# Designing a minibinder against a Methanosarcina LVIVD repeat protein

Target sequence: MLFFDNDYRTVFGAASDPKVNMEPVGHFGGKTDAVDAAGNYAYVGQGQDLLILDITNPSSPVLMSMSMTKRLVGDIEISGNYACVANGDNGLSIIDISNPSSPTIKGYYAGSARYVSVSGNYAYVADLNGLMIIDISNSSSPVLKGS

Starting minibinder: MEYSPLVLRQARRILLRKKAEDVEKGKKIEAVTRETIEKFAEEAAEEIKDQPIVAAPEGGTAWFSRPKKQ

Predicted structure:
Amino acid sequence: MLFFDNDYRTVFGAASDPKVNMEPVGHFGGKTDAVDAAGNYAYVGQGQDLLILDITNPSSPVLMSMSMTKRLVGDIEISGNYACVANGDNGLSIIDISNPSSPTIKGYYAGSARYVSVSGNYAYVADLNGLMIIDISNSSSPVLKGS
Amino acid sequence: MEYSPLVLRQARRILLRKKAEDVEKGKKIEAVTRETIEKFAEEAAEEIKDQPIVAAPEGGTAWFSRPKKQ
């Protein structure tokens, strides 16, 4: 079990990854278990909350919204105007983020979700026991395609 | 070699997509572990080199980064 440290070195490692030439410029406190970014926004899962931050100036992030979801926000991937959230034993949650100040639940698929990945019209939702392949082309009505 | 949380997150996404092919073929999915994720770390690093960057260790602080200027 790794001990997590809030120092920037923990995020970027003691020996820098030679393929990542990055400069840390800002941070947002709290216990974060999920992150993603798209455009000028960062999407941060802290406990059951989804936070949306304006990072136009990443050294001075601005909180746009904090929305409580049904379970732990364990993983996030942004796809277009939607956040696909691995929401624990609530399954996959699809959240409309077209208005960062007021995200809304659009759809969900019940199950167990620890990790999520999105490619095209499919969400790949995993827990320790298996993987679901979910068609998300209609975000309000996700459909299981394989497991 | 230690990989950054950013690289490991992207590597996990690649792993899930590739394991979806295994599910479609009726094969069992191996557990998602640090070791299975790290197999995709080099591919992940290539995918993220031009992306806006946010990273956090599990249960830690979210960090915002940008590519260094020349």

All structures here are models, so read every effect on binding as a prediction rather than a measurement.

## The first helix, its following loop and the strands

Problem: The binder's Leu16, in the first helix, lies against the target's Tyr115, Val116, Ser117, Tyr124 and Ala126. Its Ala55, in the first strand, grazes the target's Val11 and Val35. How does a variant fare with glutamine in place of Leu16 and aspartate in place of Ala55?

Solution: It ranks lower, and the starting design remains the parent sequence. The model cannot place this variant reliably, so its contacts are unknown. Both substitutions bring polar groups to largely nonpolar surroundings, and either could be responsible.

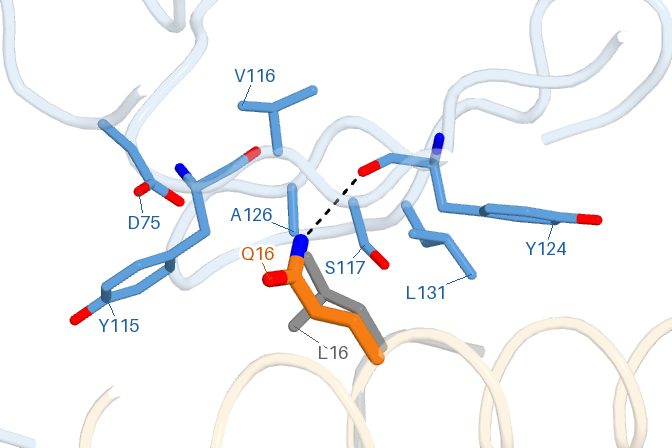
Glutamine in place of Leu16 near the target's Tyr115, Val116 and Tyr124, with the old side chain gray, the new one orange and target residues blue. Each close-up shows one of several predicted models, with close polar atoms joined by dashes; some don't hold up in repeat predictions, and the text doesn't count them.

Problem: Trp63, in the binder's second strand, touches the target's Asp7, Tyr8, Val11, Phe12, Pro24, Gly26 and His27. What happens with tyrosine in place of Trp63?

Solution: The ranking holds level, and the parent sequence stays. Tyrosine keeps the target's Asp7, Val11, Phe12 and His27, suggesting that a smaller aromatic ring covers what matters here.

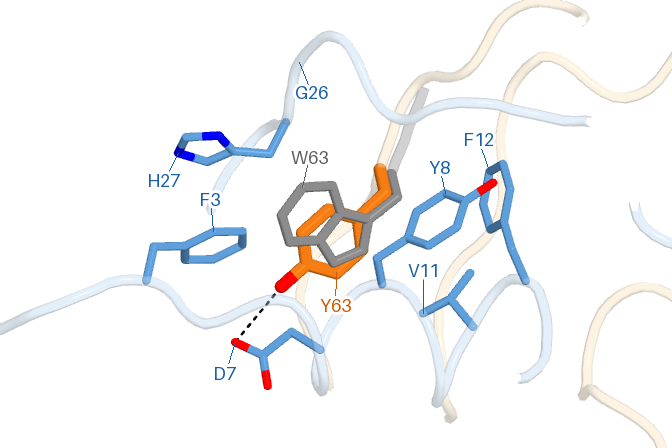
Tyrosine in place of Trp63, with the target's Asp7, Val11, Phe12 and His27.

Problem: The binder's loop residue Ile29 rests on the target's Leu131. Does methionine in place of Ile29 make a difference?

Solution: The variant ranks about the same and is not kept. Methionine touches the target's Gly130 as well as Leu131, and either hydrophobic side chain seems to serve.

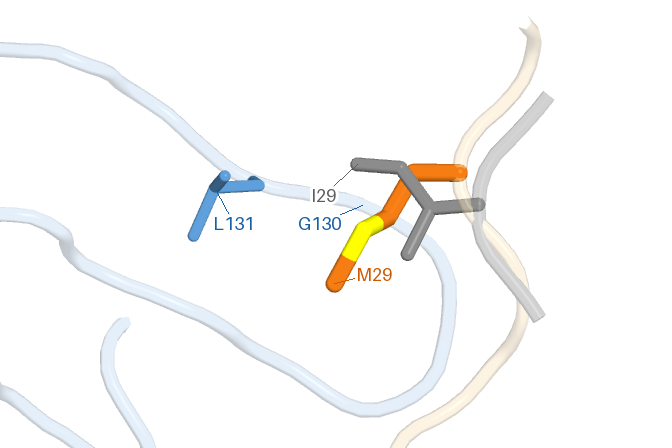
Methionine in place of Ile29, beside the target's Gly130 and Leu131.

## The second helix and second strand

Problem: The binder's Ala45, in the second helix, only brushes the target's Lys19, while Ser65, in the second strand, meets the target's Phe12 and Met22. What follows from arginine in place of Ala45 and leucine in place of Ser65?

Solution: This variant ranks higher and becomes the parent sequence. Arg45 lies against the target's Lys19 and forms a salt bridge with its Asp17. Leu65 keeps serine's partners and extends to the target's Glu23 and Pro24. Both the charge pairing and the added nonpolar surface could help, and this comparison cannot separate them.

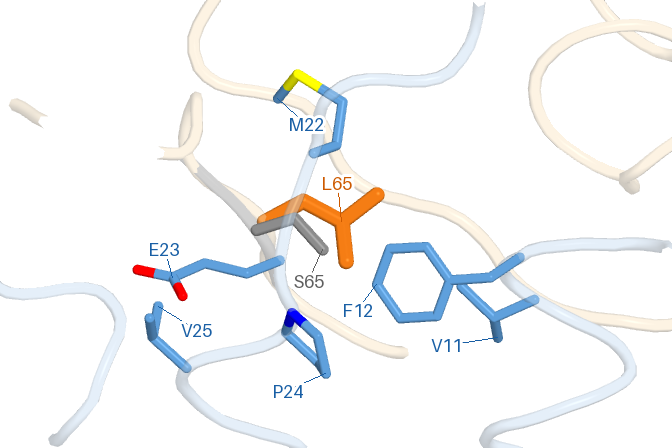
Leucine in place of Ser65, with the target's Phe12, Met22, Glu23 and Pro24.

## The first helix, second strand and tail

Problem: The binder's Leu16 now contacts the target's Tyr115, Val116, Ser117 and Ala126. What does glutamine in place of Leu16 do alone?

Solution: It ranks lower and is dropped. Of those target residues, glutamine retains only Ser117. Its polar amide is probably a poor match for the ring and aliphatic surfaces that leucine covers.

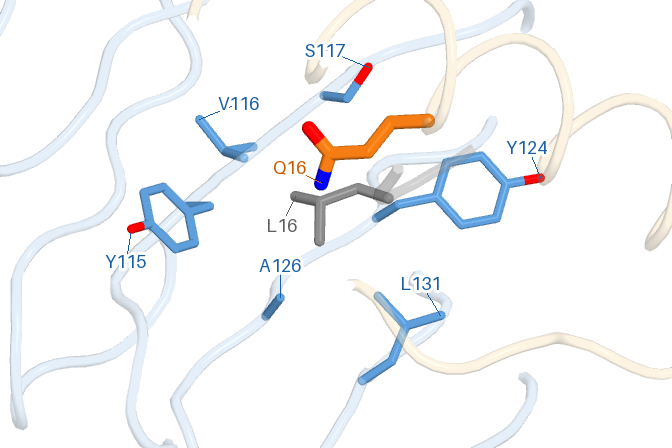
Glutamine in place of Leu16, near the target's Tyr115, Val116, Ser117 and Ala126.

Problem: In the current parent sequence, Trp63 touches the target's Pro24 and His27. How does tyrosine in place of Trp63 fare in this setting?

Solution: Again the ranking barely moves, and tryptophan stays. Tyrosine contacts the target's Asp7, Val11 and His27. Both rings reach His27 in both settings, which may explain why they are interchangeable.

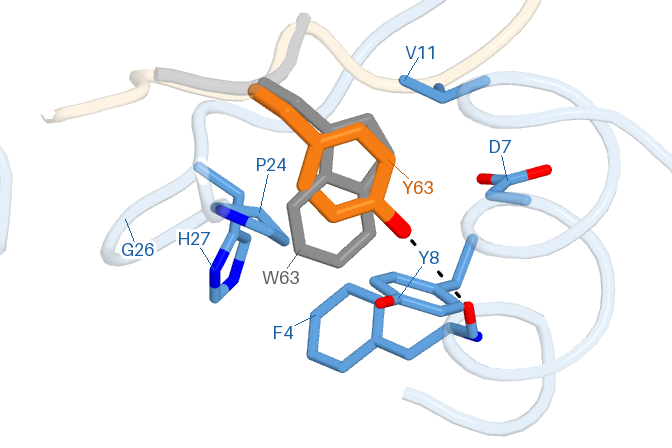
Tyrosine in place of Trp63, with the target's Asp7, Val11, Pro24 and His27.

Problem: The binder's Pro67 ends the second strand against the target's Met22. Lys68, in the tail, touches the target's Asn21, Met22 and Glu23 and pairs its backbone with Asn21. What about leucine in place of Pro67 and aspartate in place of Lys68?

Solution: The variant ranks alongside the parent sequence, which stays. Leu67 still meets the target's Met22. Asp68 keeps the backbone pairing and adds a hydrogen bond to the target's Asn21, but sits near the like charge of its Glu23. The effects may be small or may cancel.

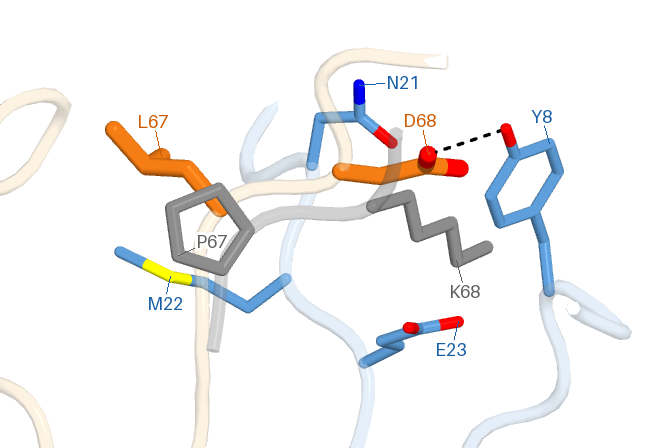
Leucine in place of Pro67 and aspartate in place of Lys68, by the target's Asn21, Met22 and Glu23.

Problem: Leu6, early in the binder's first helix, leans on the target's Met22. What is the effect of lysine in place of Leu6?

Solution: The variant ranks far lower and is set aside. No dependable arrangement of the complex emerges, so contacts cannot explain the result. Plausibly, a charge is costly to bury against methionine.

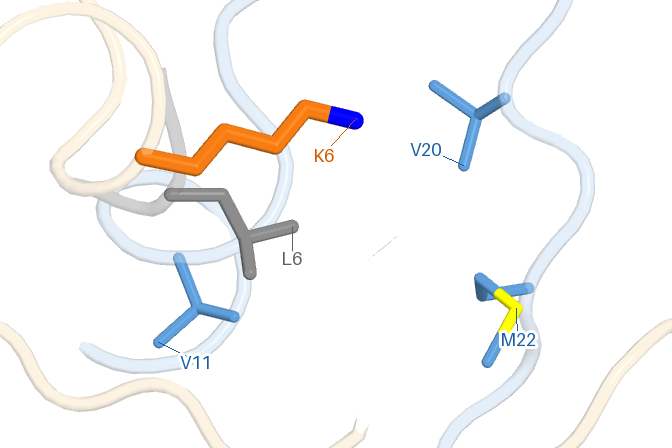
Lysine in place of Leu6, near the target's Val11, Val20 and Met22.

Problem: Arg13, in the binder's first helix, forms salt bridges with the target's Asp36 and Glu77, hydrogen bonds to the backbone of its Ile76 and touches its Ser117. How does leucine in place of Arg13 compare?

Solution: Leucine ranks lower, so arginine stays. The new side chain only skims the target's Glu77, Val116 and Ser117. The binder's Arg9 picks up a salt bridge to the target's Asp36, but this apparently cannot replace a long, positive side chain at the acidic site.

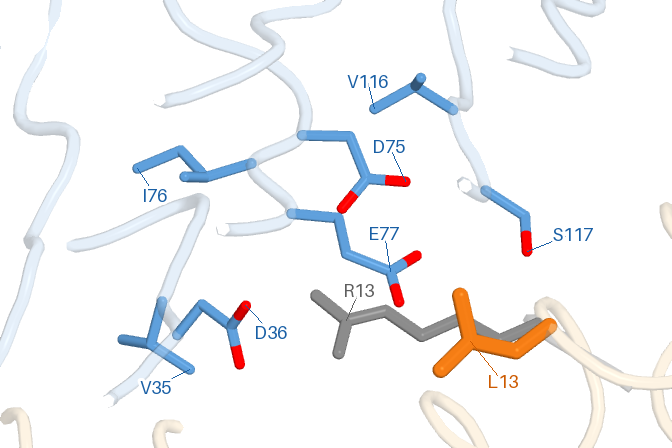
Leucine in place of Arg13, with the target's Asp36, Ile76, Glu77 and Ser117.

Problem: The binder's Leu65 covers the target's Phe12, Met22, Glu23 and Pro24. What happens with alanine in place of Leu65?

Solution: The result ranks lower, and leucine is retained. Like the original serine, alanine reaches only the target's Phe12 and Met22. This suggests that leucine's bulk contributes to the earlier paired gain, while leaving the role of the binder's Arg45 unsettled.

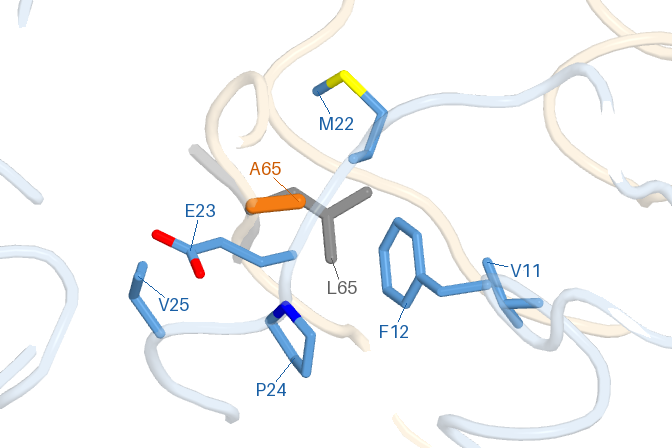
Alanine in place of Leu65, with the target's Phe12, Met22, Glu23 and Pro24.

## The strands and the amino-terminal region

Problem: Pro57, in the binder's first strand, contacts the target's Asp7 and Thr10. Where does valine in place of Pro57 rank?

Solution: It ranks far higher, giving a new parent sequence. Val57 lies against different target residues: Thr32, Ala34 and Val35. The binder's Val54 leaves the target's Val35, Asp36 and Ala37, so the strand appears to reseat. Valine suits strands and has the backbone NH that proline lacks, which may allow a better fit.

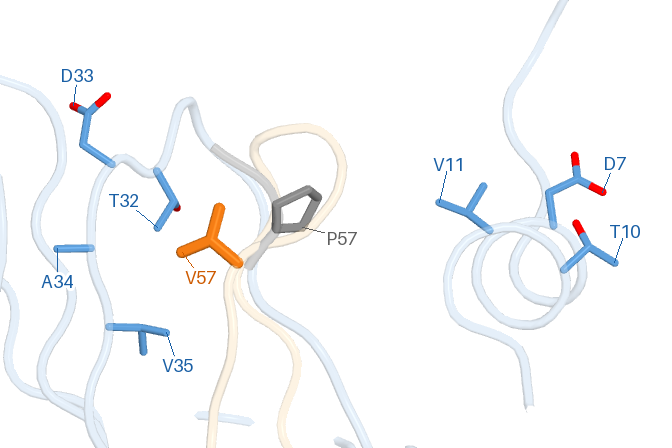
Valine in place of Pro57, with the target's Asp7, Thr10, Thr32, Ala34 and Val35.

Problem: Lys19, in the binder's first helix, makes only glancing contact with the target's Leu131. What does glutamine in place of Lys19 bring?

Solution: The variant ranks higher and takes over as the parent sequence. Gln19 rests on the target's Leu2 and hydrogen bonds to its backbone. The binder's Glu2, Pro5 and Ala11 also gain contact with the target's Val11, Thr10 and Phe4, respectively. The neutral amide may help settle the target's amino-terminal segment along the helix.

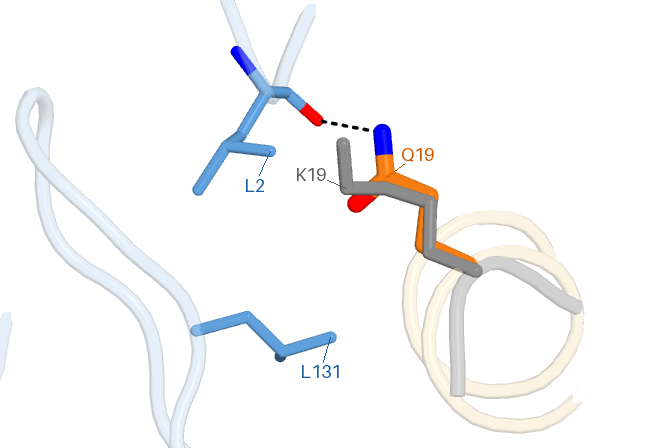
Glutamine in place of Lys19, with the target's Leu2 and Leu131.

Problem: The binder's loop residue Glu2 touches the target's Val11, and Thr61, in the second strand, touches the target's His27. What changes with serine in place of Glu2 and serine in place of Thr61?

Solution: The ranking is essentially unchanged, and neither substitution is kept. Ser2 hardly reaches the target's Arg9 and Val11, while Ser61 stays against its His27 and adds a hydrogen bond to it. The lost packing and new bond may offset each other, or neither may matter much.

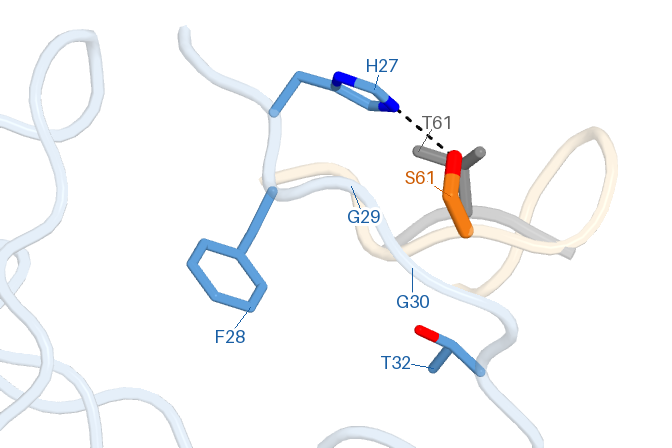
Serine in place of Thr61, near the target's His27, Phe28 and Thr32.

## The strands and the middle of the first helix

Problem: The binder's Glu24, in the first helix, touches the target's Ile133. Phe64, in the second strand, pairs its backbone with the target's Val25 and Gly26 and nestles among target residues including His27, Phe28, Ala42, Ile55, Pro58 and Pro61. How do alanine in place of Glu24 and tyrosine in place of Phe64 fare?

Solution: Together they rank lower and are not kept. Ala24 nearly loses the target's Ile133. Tyr64 keeps the pairing and hydrogen bonds to the backbone at the target's His27 and Pro58, but leaves its Phe28, Ala42 and Pro61. The hydroxyl may pull the ring from a hydrophobic pocket, although the alanine could also be responsible.

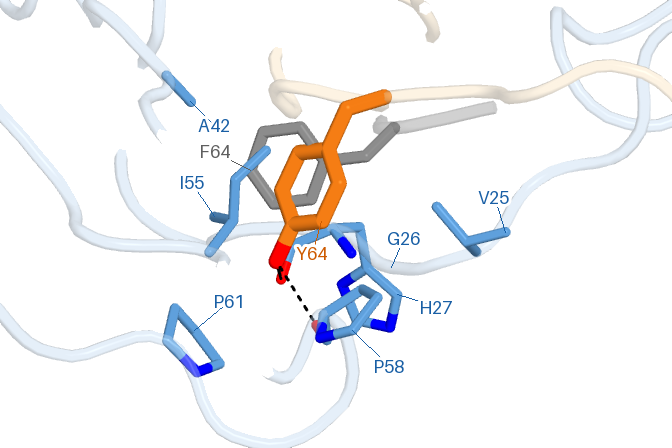
Tyrosine in place of Phe64, among the target's His27, Ala42, Ile55, Pro58 and Pro61.

Problem: The binder's Ala55 now sits on the target's Val35. Ala62, in the second strand, touches the target's Val35 and Val44 and pairs its backbone with the target's Phe28. What about glycine in place of Ala55 and glutamate in place of Ala62?

Solution: This pair ranks far lower, so both alanines stay. Gly55 scarcely meets the target's Val35. Glu62 keeps the pairing and touches the target's Phe28, Thr32 and Val35, but loses its Val44. Glycine may loosen the strand, and glutamate's charge may be unwelcome on this nonpolar surface; their separate effects are unknown.

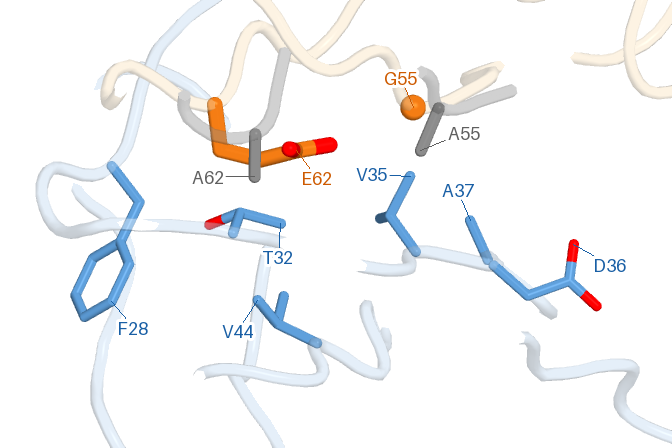
Glycine in place of Ala55 and glutamate in place of Ala62, near the target's Phe28, Val35 and Val44.

Problem: The binder's Leu16 lies against the target's Tyr115, Val116 and Ser117. How does serine in place of Leu16 rank?

Solution: Serine ranks far lower and is discarded. It hydrogen bonds to the target's Ser117 and touches its Tyr124, but gives up its Tyr115 and Val116. As with glutamine, a polar group seems unable to make up for leucine's hydrophobic packing.

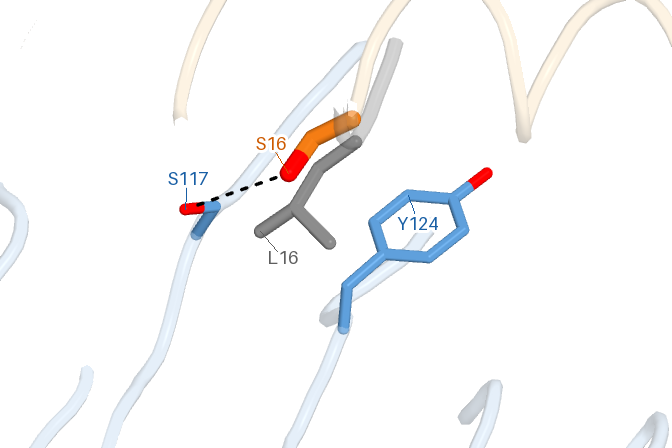
Serine in place of Leu16 by the target's Ser117 and Tyr124, with the old binder superposed on the new pose.

## The whole interface

The best design carries glutamine in place of Lys19, arginine in place of Ala45, valine in place of Pro57 and leucine in place of Ser65. It ranks far higher than the starting design, and its interface is modeled with confidence.

Final sequence: MEYSPLVLRQARRILLRKQAEDVEKGKKIEAVTRETIEKFAEEAREEIKDQPIVAAVEGGTAWFLRPKKQ

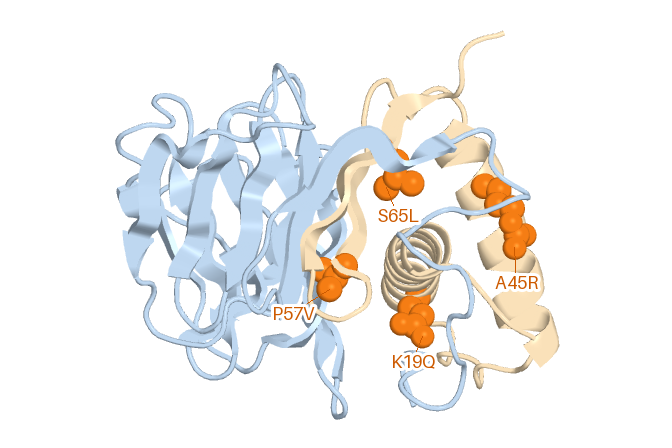
The final complex, with the target pale blue, the binder pale orange and side chains that differ from the start as orange spheres.

Along the binder's first helix, the predictions favor leucine at position 6 against the target's Met22, and leucine at 16 against its Tyr115 and Val116. They favor arginine at binder position 13 for the target's Asp36 and Glu77, and glutamine at 19 for the backbone of its Leu2.

In the strands, they favor valine at binder position 57 against the target's Thr32, Ala34 and Val35, and a bulky hydrophobic residue at 65 over its Met22 and Pro24. The second strand pairs backbone to backbone with the target, and binder position 63 accepts tryptophan or tyrosine. The binder's Arg45, Ala55, Ala62, Glu24 and Phe64 belong to the favored design too, though their evidence comes only from paired substitutions.

The predictions argue against a charge at binder position 6, polar residues at 16, losing the charge at 13, shrinking 65 and proline at 57. They also caution against trading hydrophobic packing for a new hydrogen bond.